The target was a thioredoxin domain-containing protein from Planctomycetota.

Target sequence: MADFKFLDAESLDTHLTTTAGLQLVHFGSSLVTSCNFMRRSLSIISPEFQGDLQMIEIELQLTQVEVVQRFQVRSLPTILIFKGDQIVERLERILLPAELRQFLQDTVSFHTEPGIVPKPKDQESSS

Starting minibinder sequence: MSKEEVRRAYERWKRIVIRIFGSEENLESISERELLRAFRVYLKRNGKLDPETEAIVREWIRNV

The predicted pose of the binder on its target:
Amino acid sequence: MADFKFLDAESLDTHLTTTAGLQLVHFGSSLVTSCNFMRRSLSIISPEFQGDLQMIEIELQLTQVEVVQRFQVRSLPTILIFKGDQIVERLERILLPAELRQFLQDTVSFHTEPGIVPKPKDQESSS
Amino acid sequence: MSKEEVRRAYERWKRIVIRIFGSEENLESISERELLRAFRVYLKRNGKLDPETEAIVREWIRNV
Repeated sequence: MADFKFLDAESLDTHLTTTAGLQLVHFGSSLVTSCNFMRRSLSIISPEFQGDLQMIEIELQLTQVEVVQRFQVRSLPTILIFKGDQIVERLERILLPAELRQFLQDTVSFHTEPGIVPKPKDQESSS
Repeated sequence: MSKEEVRRAYERWKRIVIRIFGSEENLESISERELLRAFRVYLKRNGKLDPETEAIVREWIRNV
């Protein structure tokens, strides 16, 4: 079914620094109907992106609003796509599954080209 | 905190919550009592829930 990893909002930084590849983070809440639609859209398309990016769900509690402001999350739903610790895409509105699929296909194509992953080949030759 | 300080802290916190959750309409399903309970937890997590402040918030919860 859904291939989401569920994280607490306070664990996100550690996760991003210890994992490779594109990380899609959905900041949402069961209190917000649009977030439920976004979760459904993500669930519908997520099997198509297995191996291309990891999908993470954060259920934001009312008590955690200050924690997520560090990522400049100003509304729900918000999707942030990270490459390492860098935000490479930000989506702050609902997309239907077809729109979301196209958005993610474009994102994966643009940000996973071979020249994006740095290799320290030149550093190994320096003394 | 004084009653006025607690009131200002609640309104500031509530404004942030409303902004993030998208509108007061999204929060209309959440009673004022539930918001005050969440505010109490927020104060506790941030080390700001002394006995005077807790008594104030508890009174507000009772009165809504």

All structures and binding effects described here were computed rather than measured.

## Variant 1: W13Y and I20V

Together, W13Y and I20V produced tighter predicted binding than the starting design. In the binder's first helix, W13 had packed against target L62, whereas tyrosine hydrogen-bonded to that residue's backbone and leaned on target V65. The smaller V20 gave up contact with V65 but kept its packing and backbone hydrogen bond with target L76. Either change could have been responsible, and the pair became the reference.

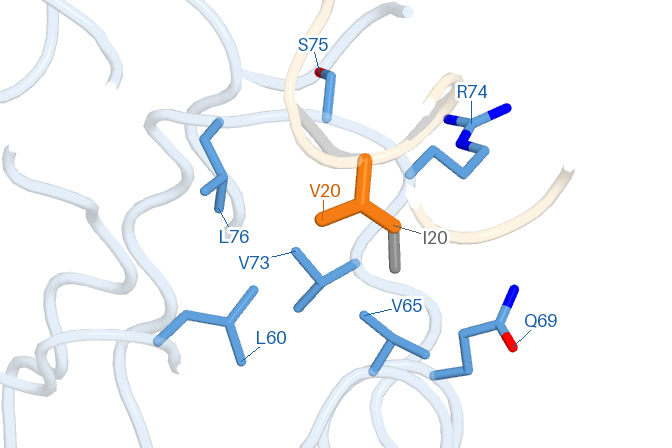
I20V near target V65 and L76, with the old side chain gray, the new one orange and target residues blue. Throughout, dashed lines are the polar contacts of just the one model drawn; the text follows the consensus of the predictions, so the two can differ.

## Variant 2: R19A and V20A

The R19A/V20A variant was expected to bind less tightly than the reference. R19 had only grazed target R74 and S75, so it had little contact to lose. A20 kept the backbone hydrogen bond to target L76, but its methyl group packed on target V68 instead of L76. That lost packing was a plausible cost, and neither change was kept.

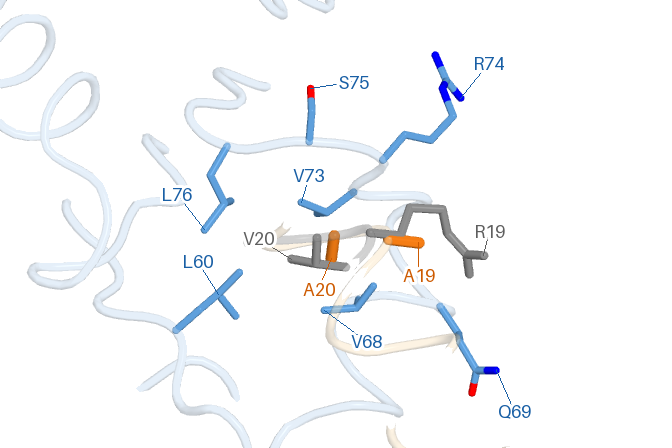
V20A and R19A near target V68, R74, S75 and L76.

## Variant 3: S23G

S23G was a predicted gain for binding and joined the reference. Neither serine nor glycine made steady contact with the target from this loop after the first helix. Glycine permits backbone angles that other residues resist and may have eased the turn, but the contacts offered no explanation.

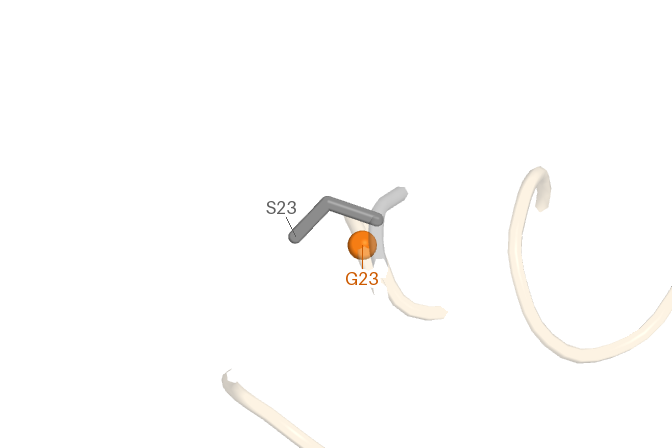
S23G, with no target residue close enough to be drawn.

## Variant 4: R45L

With R45L, modelled affinity diminished. From the second helix, R45 had formed a salt bridge with target E10 and hydrogen-bonded to both the side chain and backbone of target T63. Leucine, shorter and nonpolar, could do none of this and merely brushed T63. The site appeared to need a long hydrogen-bond donor, and arginine stayed.

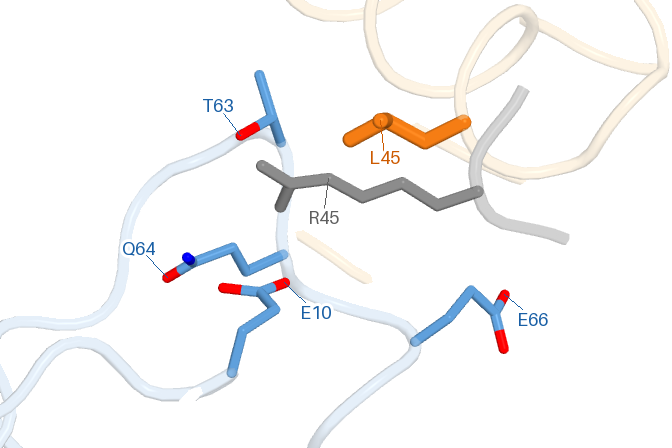
R45L near target E10 and T63.

## Variant 5: Y42E

In silico, the Y42E variant's affinity improved over the reference. Tyrosine in the second helix had rested against target V65 and E66. Glutamate kept the V65 contact and added a hydrogen bond to the backbone of E66. This put two negative charges close together, but the new bond apparently outweighed the repulsion, and E42 was carried forward.

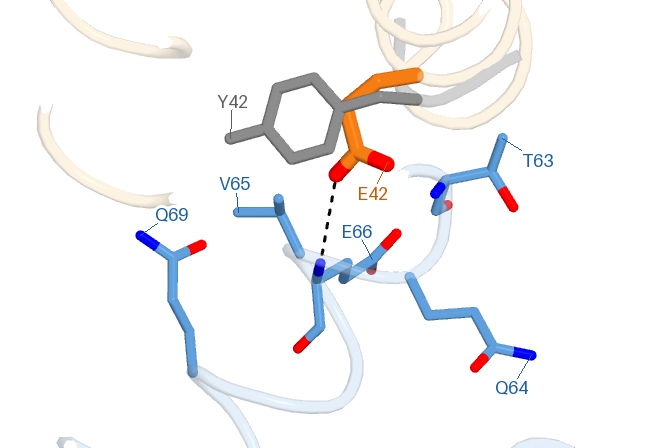
Y42E near target V65 and E66.

## Variant 6: S29G and A38P

With S29G and A38P, the binder ended up binding far worse in the prediction. Its loop residue S29 had scarcely touched target L31, while A38 had sat against target L62. The variant could not be placed reliably on the target, leaving no new contacts to interpret. Proline within the second helix was the likelier culprit, since it lacks the amide hydrogen a helix needs. Both changes were dropped.

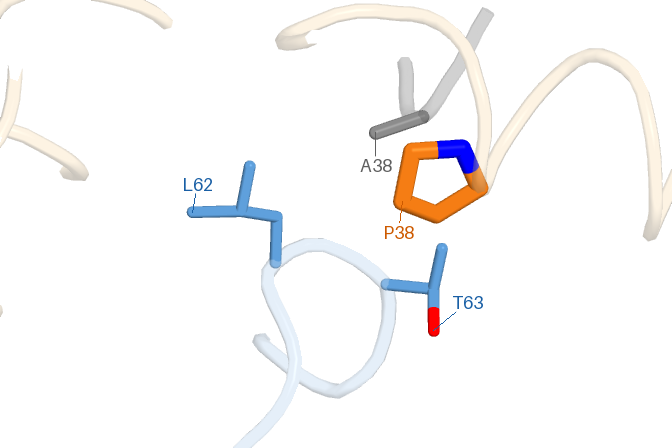
A38P near target L62 and T63, with the variant laid onto the earlier design's pose.

## Variant 7: E24D and N46V

Combining E24D with N46V produced weaker predicted binding. Loop position 24 had no steady target contact with either acid. At position 46 in the second helix, a glancing contact with target E66 became closer packing, while binder I30 lost touch with target L31. A nonpolar valine may have been a poor neighbor for the charged E66, though the changes were not separated. The reference stood.

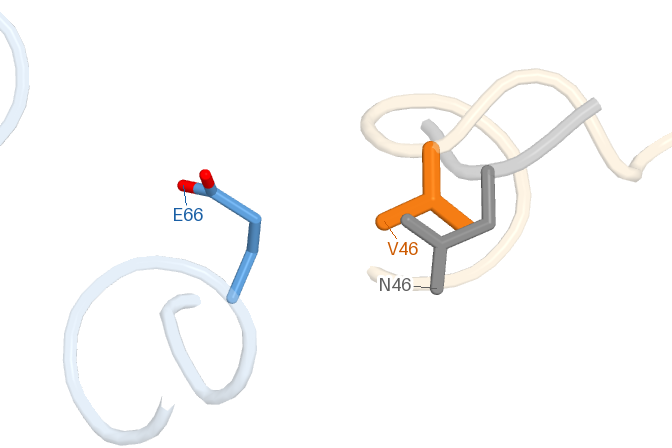
N46V beside target E66.

## Variant 8: V20I and A38E

The V20I/A38E variant was expected to bind far less tightly than the reference. I20 kept both interactions with target L76 and traded target V68 for R74. E38 reached target T63 as well as L62, and binder Y13 and E42 both lost their packing on target V65. Isoleucine had been tolerated in the starting design, so I suspected the larger, charged glutamate against hydrophobic L62. Neither change was retained.

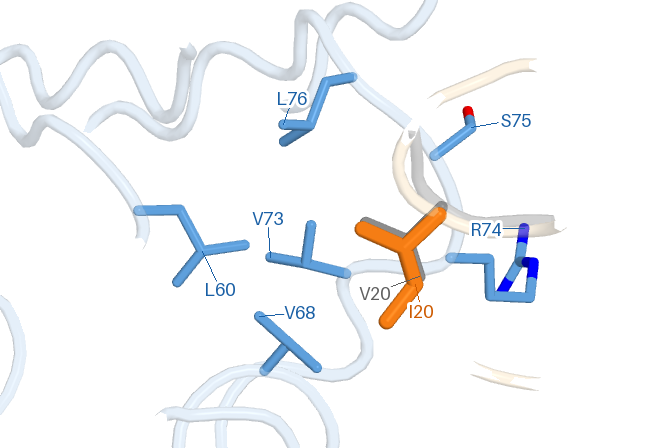
V20I near target V68, R74 and L76.

## Variant 9: R15A, E24D and N26G

R15A, E24D and N26G together were a predicted gain for binding. Position 15 stayed clear of the target, and G26 lost asparagine's faint contact with target V32. Unlike E24, D24 packed against target V32 and T33 and hydrogen-bonded to the side chain and backbone of target S34. Binder F21 meanwhile shifted from target L31 and V32 toward Q61.

D24 had made no such contacts in variant 7, so the nearby glycine may have let the loop bring it into reach. All three changes entered the reference.

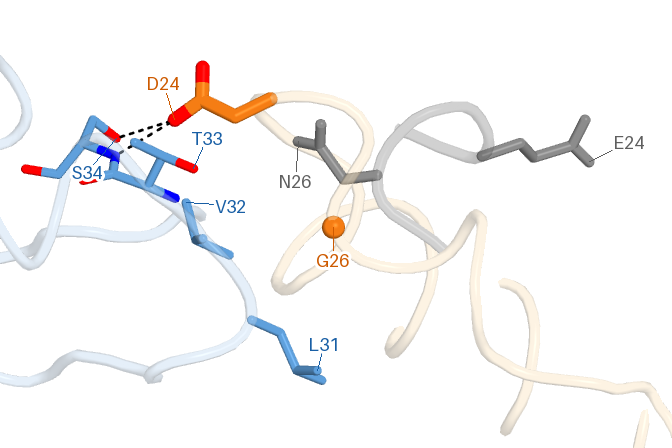
E24D and N26G near target L31, V32, T33 and S34, with the old binder laid onto the new pose.

## Variant 10: A38P and A55R

With A38P and A55R, modelled affinity fell sharply. A38 had packed on target L62, whereas A55, in the third helix, had no steady contact. No dependable binding mode emerged. The proline shared with variant 6 strengthened the suspicion of a disturbed second helix, and both changes were discarded.

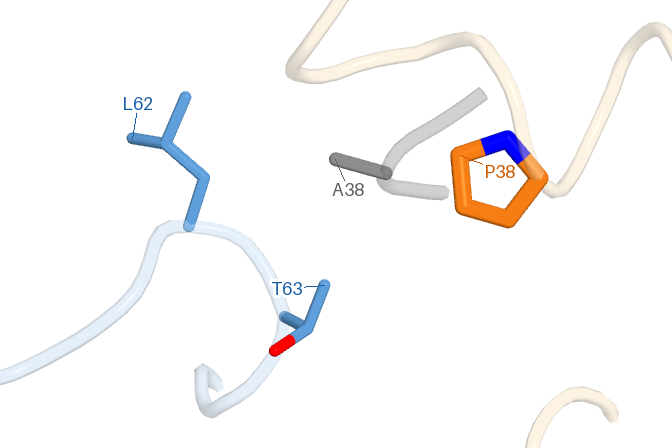
A38P near target L62 and T63, with the variant overlaid on the earlier design's pose.

## Variant 11: F21H

In silico, the F21H variant's affinity declined steeply. From the end of the first helix, F21 had nestled among target S29, L60, Q61, L62 and L76. Histidine held only L62 and L76, and binder E42 lost its hydrogen bond to the target E66 backbone. The smaller, more polar ring probably suited this leucine-rich pocket poorly, so phenylalanine remained.

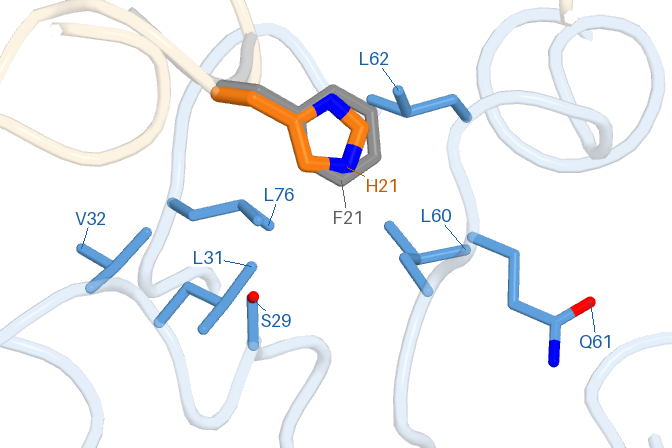
F21H among target S29, L60, Q61, L62 and L76.

## Variant 12: Y13V, R19D and R45S

As for Y13V, R19D and R45S, the binder ended up with far worse predicted binding. In the reference, Y13 had hydrogen-bonded to the target L62 backbone, R19 to the target R74 backbone and R45 to target T63. The replacements were all shorter and probably could not make those bonds, but without a trustworthy pose the blame could not be divided. None was kept.

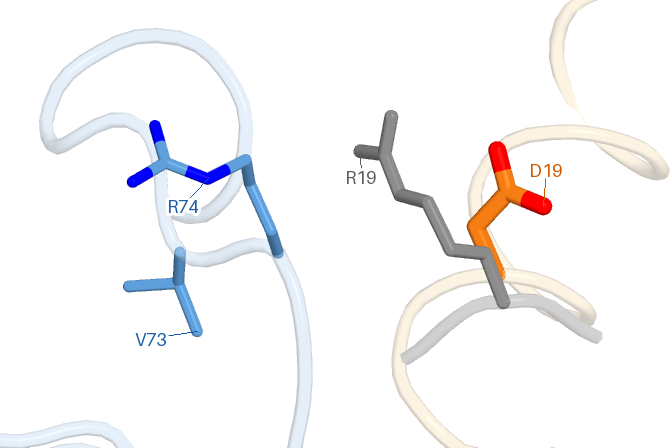
R19D near target V73 and R74.

## Variant 13: I30Y and E54D

I30Y with E54D produced much weaker predicted binding. Loop residue I30 had packed on target L62, and tyrosine added target L31, but binder D24 lost its hydrogen bond to the target S34 side chain. Position 54 in the third helix made no steady contact either way. The bulky ring may have displaced the loop, or aspartate may have weakened its helix. The reference was unchanged.

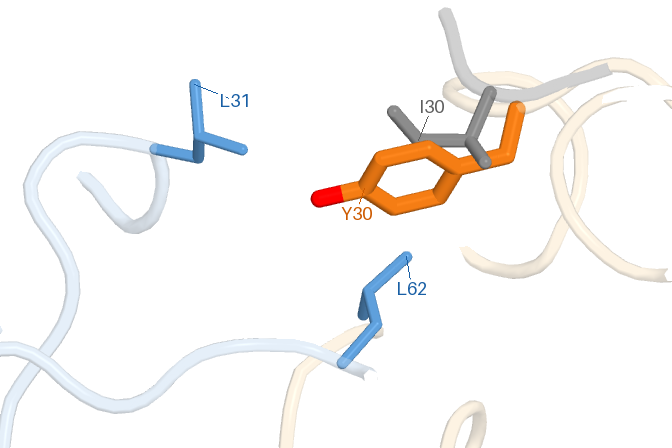
I30Y near target L31 and L62.

## Variant 14: A38P

The A38P variant was expected to bind far less tightly than the reference. Alanine had fitted against target L62, and with proline there was again no credible placement on the target. This change alone was therefore enough to account for variants 6 and 10, probably by distorting the helix that carried binder V41, E42 and R45. Alanine stayed.

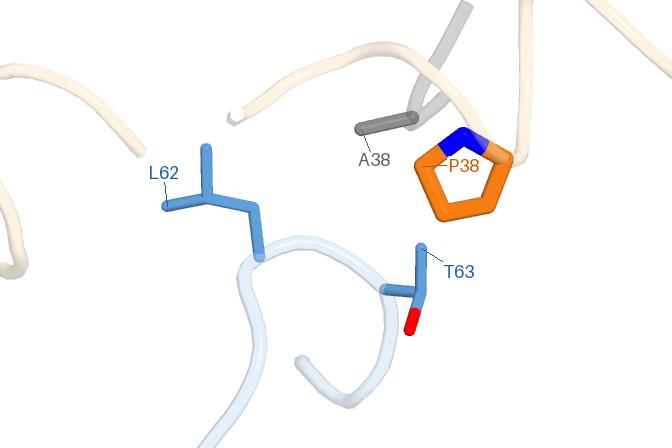
A38P beside target L62 and T63, with the variant superimposed on the earlier design's pose.

## Variant 15: V20A

V20A was a predicted loss for binding. Valine had packed against target V68, R74 and L76 and made the backbone hydrogen bond to L76. With alanine, the binder settled in a different pose, touching target V65 and V68 from this position and losing that bond. As in variant 2, a methyl group seemed too small to engage L76, and valine was retained.

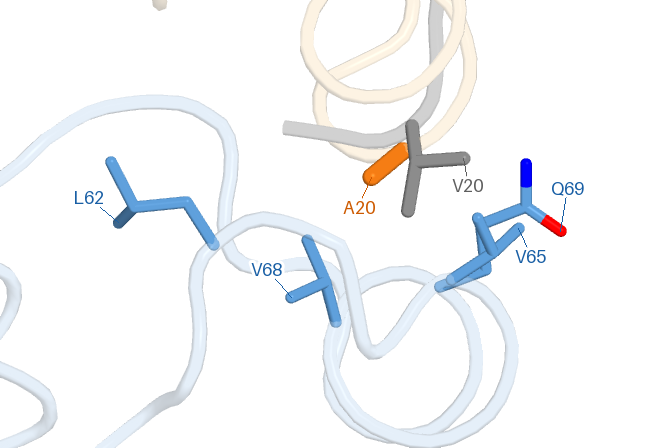
V20A near target V65 and V68, with the old binder laid onto the new pose.

## Variant 16: E5D and I18V

With E5D and I18V, modelled affinity dropped greatly. Neither first-helix position touched the target steadily before or after, yet binder F21 lost target Q61 and binder D24 lost its bond to the target S34 side chain. Direct contacts could not explain this, although poorer helix stability or internal packing might have. Neither change was adopted.

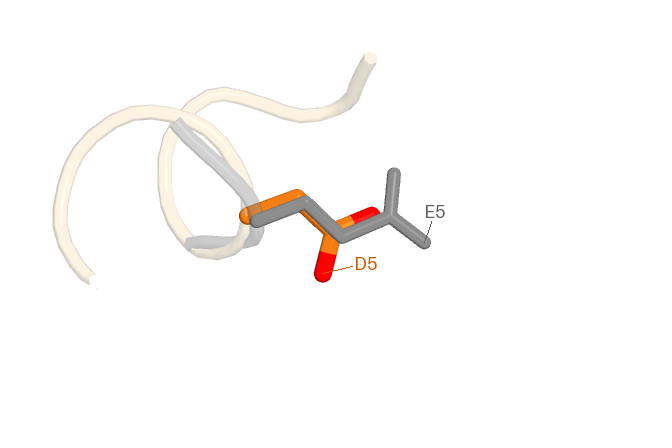
E5D, with no target residue near enough to be shown.

## What this target wants from a binder

The best design was variant 9, carrying W13Y, R15A, I20V, S23G, E24D, N26G and Y42E. It had a confidently modelled interface and far better predicted binding than the start.

Final sequence: MSKEEVRRAYERYKAIVIRVFGGDEGLESISERELLRAFRVELKRNGKLDPETEAIVREWIRNV

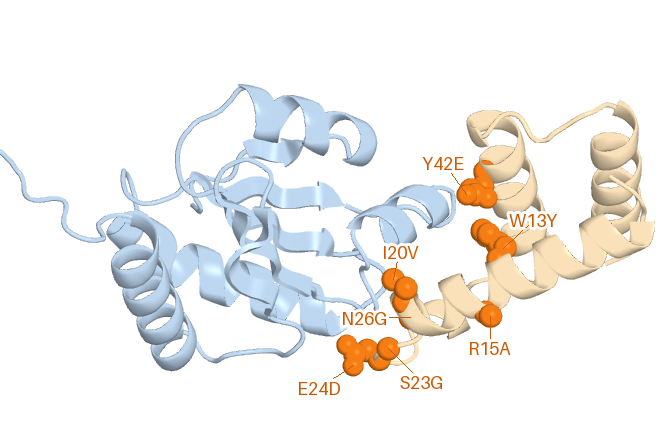
The final complex, with the target pale blue, the binder pale orange and side chains differing from the start as orange spheres.

The predictions favored a hydrophobic center on target L60, L62, V65, V68 and L76. On the binder, that meant a large nonpolar ring at F21 and a branched side chain at V20, whose backbone bonded to target L76. Binder I16, I30, V41 and the small A38 supplied the surrounding packing.

Around this center, they favored polar groups reaching the target's backbone: Y13 to target L62, R19 to target R74, D24 to target S34 and E42 to target E66. Binder R45 needed a long hydrogen-bond donor for target T63, and glycine suited the loop at 23 and, alongside D24, at 26.

The clearest things to avoid were proline at binder position 38, histidine at 21, alanine at 20 and leucine at 45. Glutamate at 38 and tyrosine at 30 were suspect but never tested alone, and even conservative changes away from the interface could be costly in the predictions.